The starting design is a nanobody modelled against a helix-turn-helix domain-containing protein, with its CDR2 and CDR3 loops gathered around one of the target's strands.

Target sequence: MDERKYLTAEEVSERYRGEISVGTLRNWRSMRVGPTFIKIGKAVLYPIDDLEAWDQKNMVTCRASKRLNTDGT

Starting nanobody: QVQLVETGGGLVQAGGSLRLSCAASGRSIINYVMAWFRQAPGTEREFVALILPGGPTFYADSVKGRFVISRDNDKNMAYLQMNSLKSEDTAIYYCGATLITPGASLDRPEAYDYWGQGTQVTVSS

Predicted structure:
Amino acid sequence: MDERKYLTAEEVSERYRGEISVGTLRNWRSMRVGPTFIKIGKAVLYPIDDLEAWDQKNMVTCRASKRLNTDGT
Amino acid sequence: QVQLVETGGGLVQAGGSLRLSCAASGRSIINYVMAWFRQAPGTEREFVALILPGGPTFYADSVKGRFVISRDNDKNMAYLQMNSLKSEDTAIYYCGATLITPGASLDRPEAYDYWGQGTQVTVSS
């Protein structure tokens, strides 16, 4: 079985191109916010399935809008 | 509702080997973390090894390189192969099972919802 079903904090940070630092992930774990994680002794792992769910929860959907009357121009 | 039954314990000389089995019933273990813990008299239940859904394994430092955890999801079984046994390995060995929950500390016995009755392993000098 491929072990890529779980990511380390560094791998999670890389998933978001460094925009969420390892330090941010550590702070979030202490506050029990952010992506779901598990601990095994000193090791911290993030299940990929839960990261994908977290991505969906944080998506912002943009909609085009039209105006009936723009400045008569 | 998972029921766990350990087998394979016994008396063995130091340097010997034993293989423990944990038979699960009630539900498939495919999505469960399976773990082995042990307890000697006068001590707390100590983490030995675990295997995550998908196969990754983790070991306590005291058994790393000597013990191998495995699972057979089709037979609903987990196993602990114990090699190069030492007198310090003498304990009751417990099989545990749990689903992953957010922030779980899987090296702690409190993380596990289901336990077997345990099997005695005695390592003589």
């Amino acid at each position: 079985m491929d072990e890529r079903k779980y990511l380390t904090a560094e791998e999670v940070s890389e998933r978001y191109r460094g925009e969420i630092s390892v330090g941010t992930l550590r702070n979030w774990r202490s506050m029990r916010v952010g992506p779901t994680f598990i601990k095994i002794g000193k090791a911290v792992l993030y299940p990929i399935d839960d990261l994908e769910a977290w991505d969906q929860k944080n998506m912002v959907t943009c909609r085009a809008s039209k105006r009936l009357n723009t400045d008569g121009t | 509702q998972v029921q766990l039954v350990e087998t394979g314990g016994g008396l063995v000389q130091a340097g010997g080997s034993l293989r423990l089995s944990c038979a699960a019933s009630g539900r498939s273990i495919i999505n469960y973390v399976m773990a082995w813990f042990r307890q000697a008299p006068g001590t707390e239940r100590e983490f030995v090894a675990l295997i995550l859904p998908g196969g990754p394994t983790f070991y306590a430092d005291s058994v790393k390189g000597r013990f191998v955890i495995s699972r057979d999801n089709d037979k609903n079984m987990a196993y602990l192969q114990m090699n190069s046994l030492k007198s310090e390995d003498t304990a009751i060995y417990y099989c545990g099972a749990t689903l992953i929950t957010p922030g779980a500390s899987l090296d702690r016995p409190e993380a596990y919802d289901y336990w077997g009755q345990g099997t005695q392993v005695t390592v003589s000098s």

Residues are numbered sequentially along each chain, not by an antibody scheme. In CDR3, the binder's Gly103, Ala104 and Leu106 pair backbone to backbone with the target's Phe37 and Lys39. The binder's Leu50, Leu52, Pro56, Phe58, Ile100 and Leu106 cover a largely hydrophobic patch formed by the target's Tyr6, Ile38, Ile40 and Leu45. Every structure and binding effect here is computed, not measured. Each step makes swaps in the parent sequence, meaning the best design so far.

Is it an upgrade to put threonine in place of Pro53, histidine in place of Gly54, tyrosine in place of Phe58 and glutamate in place of Asp107? No, a large predicted downgrade. In the parent, Pro53's backbone hydrogen-bonds to the target's Tyr6, Phe58 rests on its Ile40 and Leu45, and Asp107 bonds to its Gly41 backbone. The variant has no reliable pose, so its contacts are unknown. Replacing both proline and glycine may reshape CDR2.

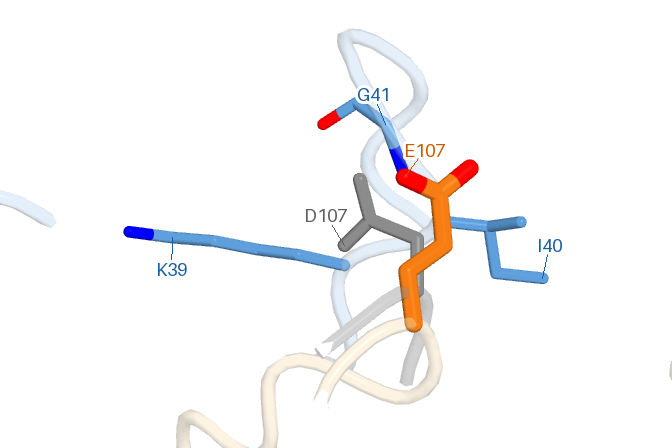
Glutamate in place of Asp107 near Lys39, Ile40 and Gly41, with the old side chain gray, the new one orange and target residues blue. Dashes in these pictures mark polar contacts in a single prediction; some don't hold up in repeat predictions, and the text doesn't count them.

What verdict would you give glutamate in place of Leu52 with leucine in place of Pro102? Unfavourable; predicted binding falls steeply. Leu52 lies against the target's Tyr6, Ile38 and Ile40, and Pro102 against its Thr36. No trustworthy complex emerges. Burying a charge among greasy side chains is a plausible cost, though either swap could be responsible.

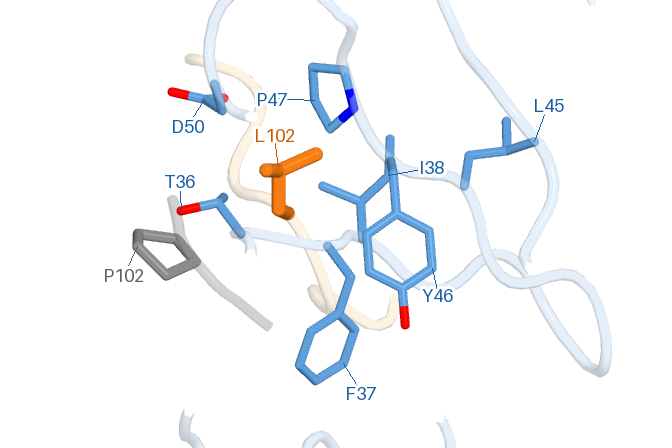
Leucine in place of Pro102, overlaid on the parent's pose near the target's Thr36, Phe37 and Ile38.

Is the interaction likely to be reinforced by asparagine in place of Gly55 and threonine in place of Ser105? Yes, the prediction plainly improves. Position 55 makes no lasting target contact before or after. Ser105 only grazes the target's Lys39, whereas threonine packs against it, perhaps through its extra methyl group. The swaps are not tested separately, and both enter the parent sequence.

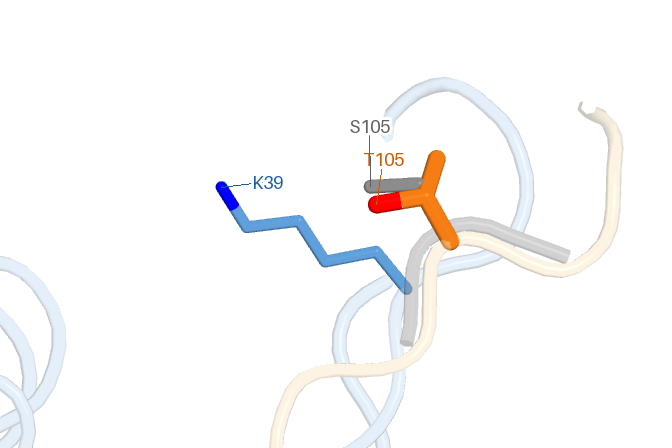
Threonine in place of Ser105 beside the target's Lys39.

Does the binder hold more tightly with proline in place of Leu52, phenylalanine in place of Pro56, and leucine in place of both Ile100 and Gly103? No; predicted binding is far weaker. The original residues cover the target's Tyr6, Ile38 and Ile40 and pair with its Phe37 backbone. The replacements are all nonpolar, yet no dependable pose results, suggesting that shape matters as well as greasiness.

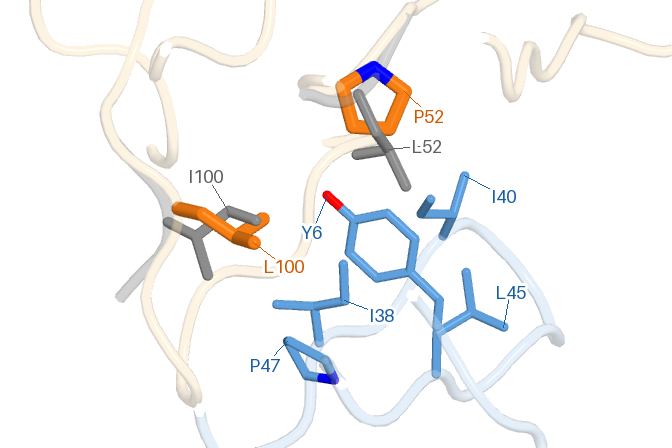
Proline in place of Leu52 and leucine in place of Ile100, overlaid on the parent's pose near the target's Tyr6, Ile38 and Ile40.

Does a variant with tyrosine in place of Leu52 and aspartate in place of Gly54 retain less affinity? Yes, much less is predicted, and its placement is uncertain. A tyrosine ring may be too broad for leucine's spot on the hydrophobic patch. Gly54 brushes the target's Asp2 and Lys5, so aspartate there could also meet a like charge.

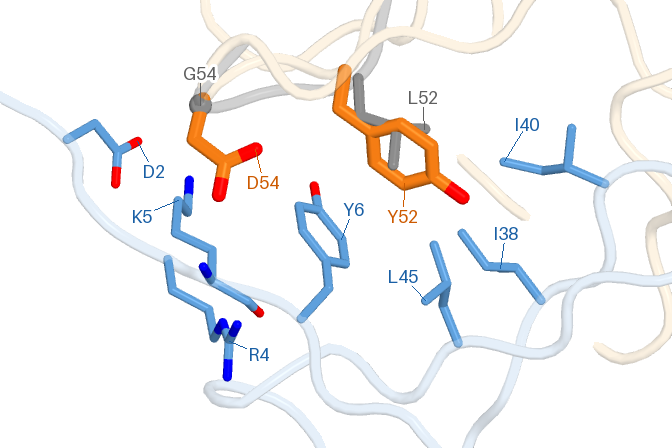
Tyrosine in place of Leu52 and aspartate in place of Gly54, overlaid on the parent's pose near the target's Asp2, Lys5, Tyr6 and Ile38.

Could phenylalanine in place of Pro53 and leucine in place of Gly103 weaken the interaction? Yes, the prediction is far weaker, with no settled pose. Both original residues bond through their backbones, to the target's Tyr6 and Phe37 respectively. Such bonds depend on loop shape, which proline's rigidity and glycine's freedom may help to set.

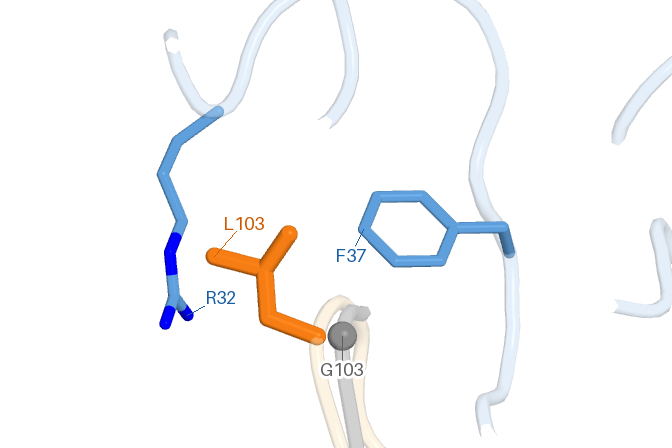
Leucine in place of Gly103 near the target's Arg32 and Phe37.

Is it an upgrade to put asparagine in place of Pro102, glutamate in place of Ala104, aspartate in place of Thr105 and serine in place of Asp107? Yes, a large predicted upgrade. Asn102 keeps the packing on the target's Thr36 and adds a hydrogen bond to its Phe37 backbone, which proline cannot donate. Glu104 preserves the backbone pairing with Lys39. Asp105 still packs on Lys39 and gains a bond to the Gly41 backbone, while Ser107 keeps its predecessor's contacts with Ile40 and Gly41. Elsewhere, the binder's Ile100 reaches Tyr6 and its Leu52 leaves Ile40. Fuller hydrogen bonding along the strand may explain the gain, and all four swaps join the parent sequence.

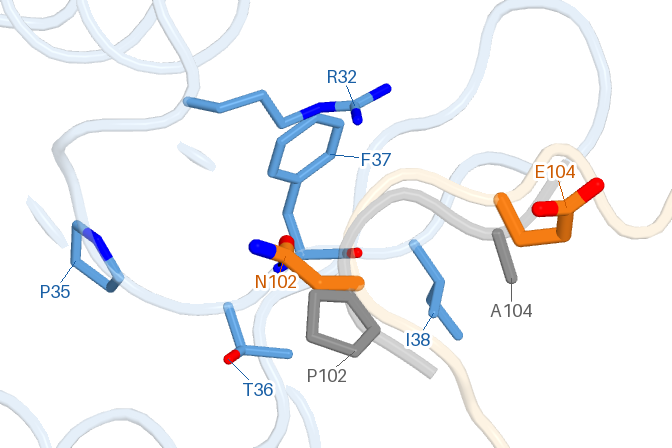
Asparagine in place of Pro102 and glutamate in place of Ala104 near the target's Arg32, Thr36, Phe37 and Ile38.

What verdict would you give threonine in place of Leu50, methionine in place of Gly54, arginine in place of Gly103 and tyrosine in place of Ser107? Unfavourable; computed binding drops sharply, and no credible pose remains. In the parent, Leu50 and Ser107 touch the target's Ile40, while the glycine backbones bond to its Asp2 and Phe37. Long side chains may crowd these close approaches.

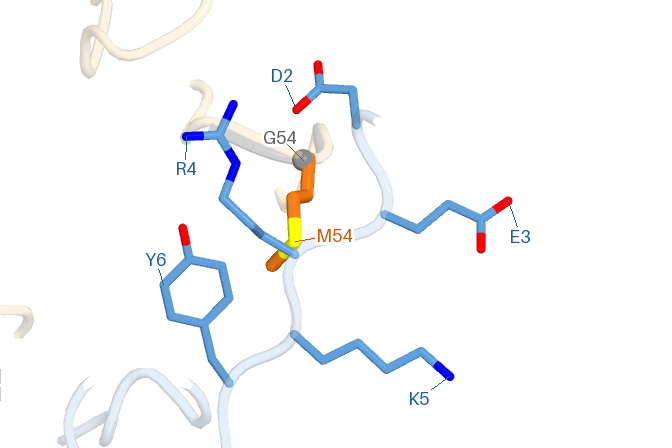
Methionine in place of Gly54, overlaid on the parent's pose near the target's Asp2, Arg4 and Tyr6.

Is the interaction likely to be reinforced by threonine in place of Asp105 and aspartate in place of Ser107? No, it is predicted to stay about the same, and the parent stands. Thr105 keeps the packing on the target's Lys39 but loses the Gly41 bond. Asp107 matches serine's contacts, and the binder's Leu52 regains Ile40. Since these swaps undo half of the earlier four, that gain seems to rest mainly on Asn102, Glu104 or both.

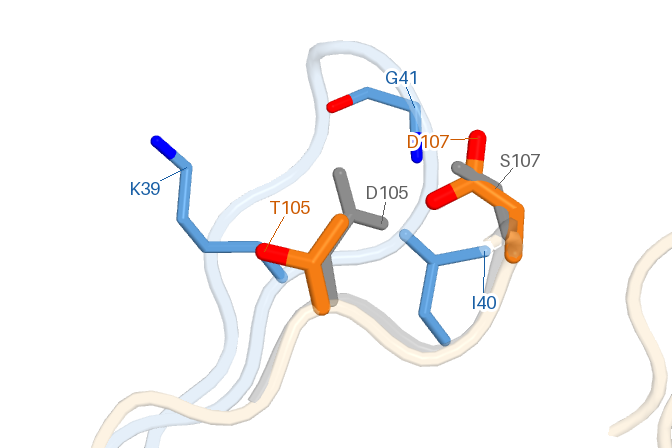
Threonine in place of Asp105 and aspartate in place of Ser107 beside the target's Lys39, Ile40 and Gly41.

Does the binder hold more tightly with aspartate in place of Glu104 and tryptophan in place of Asp105? No; modelled binding is much weaker. Both positions keep their contacts with the target's Lys39, but Trp105 lacks the Gly41 bond. The binder's Ile100 leaves Tyr6, while its Leu52 regains Ile40. Thr105 also lacks that Gly41 bond with no evident penalty, so tryptophan's bulk or the shorter acid at 104 is a likelier cause.

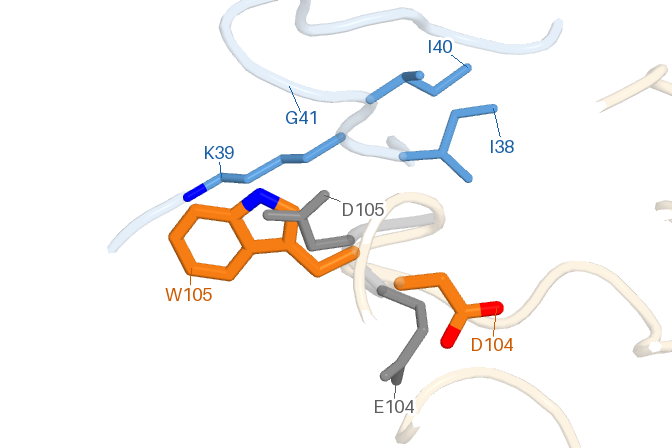
Aspartate in place of Glu104 and tryptophan in place of Asp105 along the target's Ile38 to Gly41.

Is less affinity retained with threonine in place of each of Asn102, Asp105 and Ser107, plus tyrosine in place of Leu106? Yes, far less is predicted. The threonines preserve the old contacts, apart from position 105's bond to the target's Gly41. Tyr106 keeps the backbone pairing and touches Ile38, but loses Ile40, and the binder's Ile100 comes off Ile38. Poorer coverage of these isoleucines may be the cost.

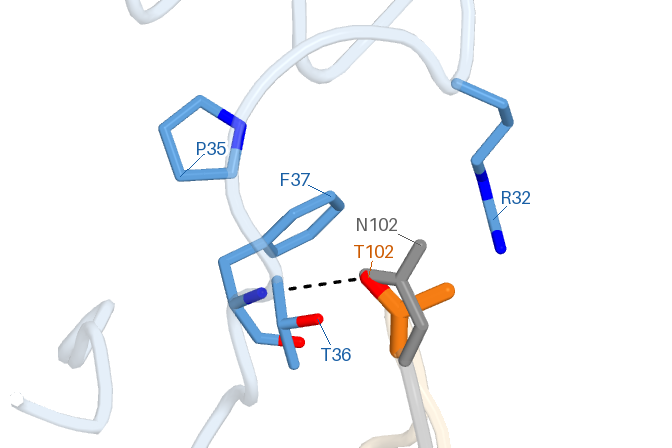
Threonine in place of Asn102 near the target's Pro35, Thr36 and Phe37.

Could methionine in place of Leu50 and glutamate in place of Asp105 weaken the interaction? Yes, the predicted loss is large. Met50 still meets the target's Ile40, and Glu105 keeps both Lys39 and Gly41. However, the binder's Ser107 loses its bond to Gly41 and its Ile30 loses a backbone bond to Arg4, while Ile100 picks up Pro47. The longer side chains may shift the fit, though these contacts hardly explain so large a drop.

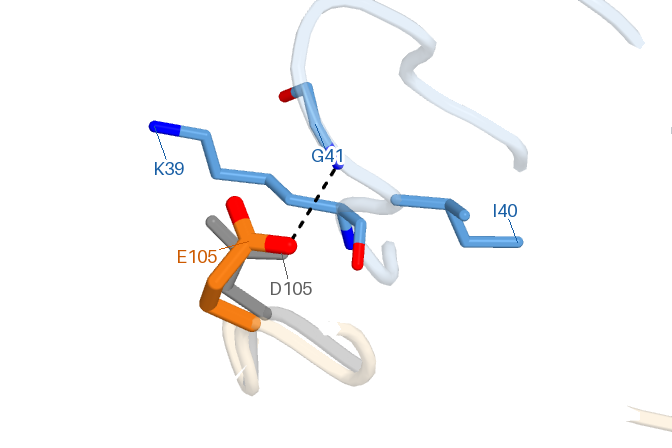
Glutamate in place of Asp105 beside the target's Lys39, Ile40 and Gly41.

Is methionine in place of both Pro53 and Phe58 an upgrade? No, a steep predicted downgrade, without a convincing pose. Pro53 packs against the target's Arg4 and bonds to its Tyr6, while Phe58 spans Ile40 and Leu45. Flexible methionine may substitute poorly for these rigid rings.

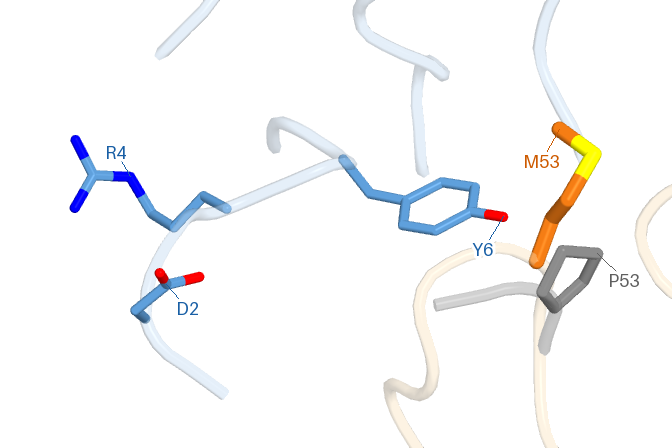
Methionine in place of Pro53 near the target's Asp2, Arg4 and Tyr6.

What verdict would you give methionine in place of Leu52, glycine in place of Phe58, aspartate in place of Asn102 and isoleucine in place of Leu106? Unfavourable; expected binding goes far down, and the complex cannot be placed reliably. Glycine removes the ring covering the target's Ile40 and Leu45, both leucines on its Ile38 change shape, and aspartate lacks the amide that can donate a bond to its Phe37 backbone. Any of these could contribute.

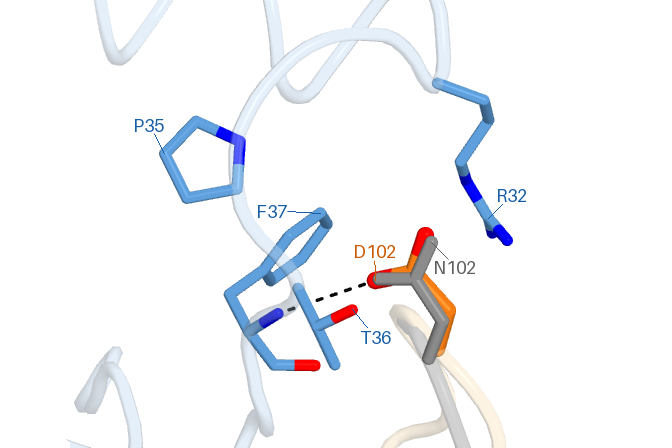
Aspartate in place of Asn102 near the target's Arg32, Thr36 and Phe37.

Is the interaction likely to be reinforced by tyrosine in place of Leu50 and arginine in place of Ile100? No, it is predicted to be badly undermined, leaving the pose unresolved. Leu50 sits on the target's Ile40, and Ile100 on its Tyr6 and Ile38. A broad ring and a long charged chain probably fit poorly where compact hydrocarbons sit.

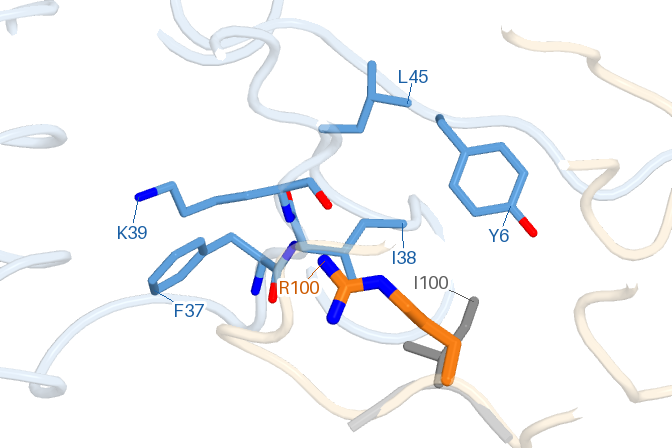
Arginine in place of Ile100, overlaid on the parent's pose near the target's Tyr6, Ile38 and Leu45.

Does the binder hold more tightly with arginine in place of Leu50 and aspartate in place of Asn102? No; computed binding is far weaker, again with no firm pose. Arginine would bring a charge to the target's Ile40, and aspartate would put a hydrogen-bond acceptor where its Phe37 backbone seems to want a donor.

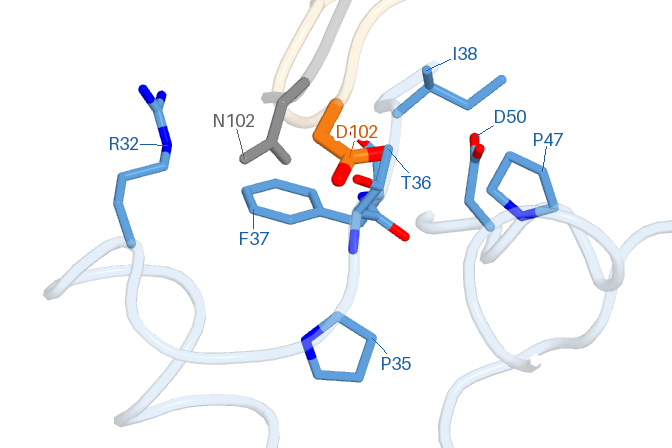
Aspartate in place of Asn102, overlaid on the parent's pose near the target's Pro35, Thr36 and Phe37.

The best design overall comes from the seventh step and differs from the start by Asn55, Asn102, Glu104, Asp105 and Ser107. It is predicted to bind far better, with a confidently modelled interface.

Final nanobody: QVQLVETGGGLVQAGGSLRLSCAASGRSIINYVMAWFRQAPGTEREFVALILPGNPTFYADSVKGRFVISRDNDKNMAYLQMNSLKSEDTAIYYCGATLITNGEDLSRPEAYDYWGQGTQVTVSS

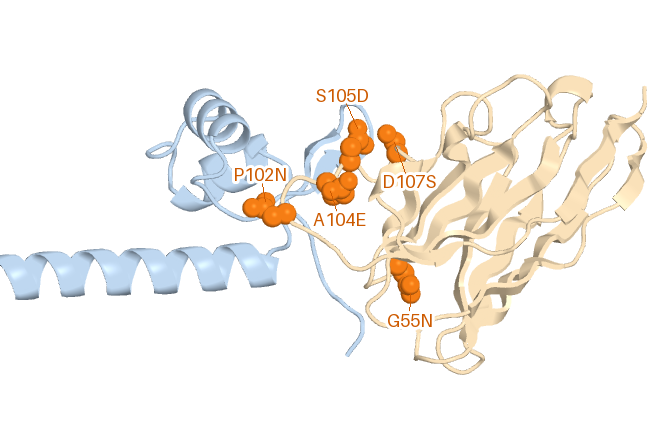
The whole final complex, with the target pale blue, the binder pale orange and side chains that differ from the start as orange spheres.

What does this target want from a binder? The predictions favor a CDR3 that follows the target's backbone from Phe37 to Gly41, with asparagine at binder position 102, glycine at 103 and glutamate at 104. Compact polar residues suit 105 and 107, where aspartate with serine and threonine with aspartate fare alike. They favor keeping the binder's Leu50, Leu52, Pro56, Phe58, Ile100 and Leu106 over the target's Tyr6, Ile38, Ile40 and Leu45. Near the target's N-terminus, they favor the binder's Pro53 and Gly54, with Ile30 and Asn31 of CDR1 bonding to the target's Arg4. Because swaps always come in groups, the cautions are inferences: avoid charge or altered shape on the hydrophobic patch, side chains at 54 and 103, aspartate at 102, and long or bulky residues at 105.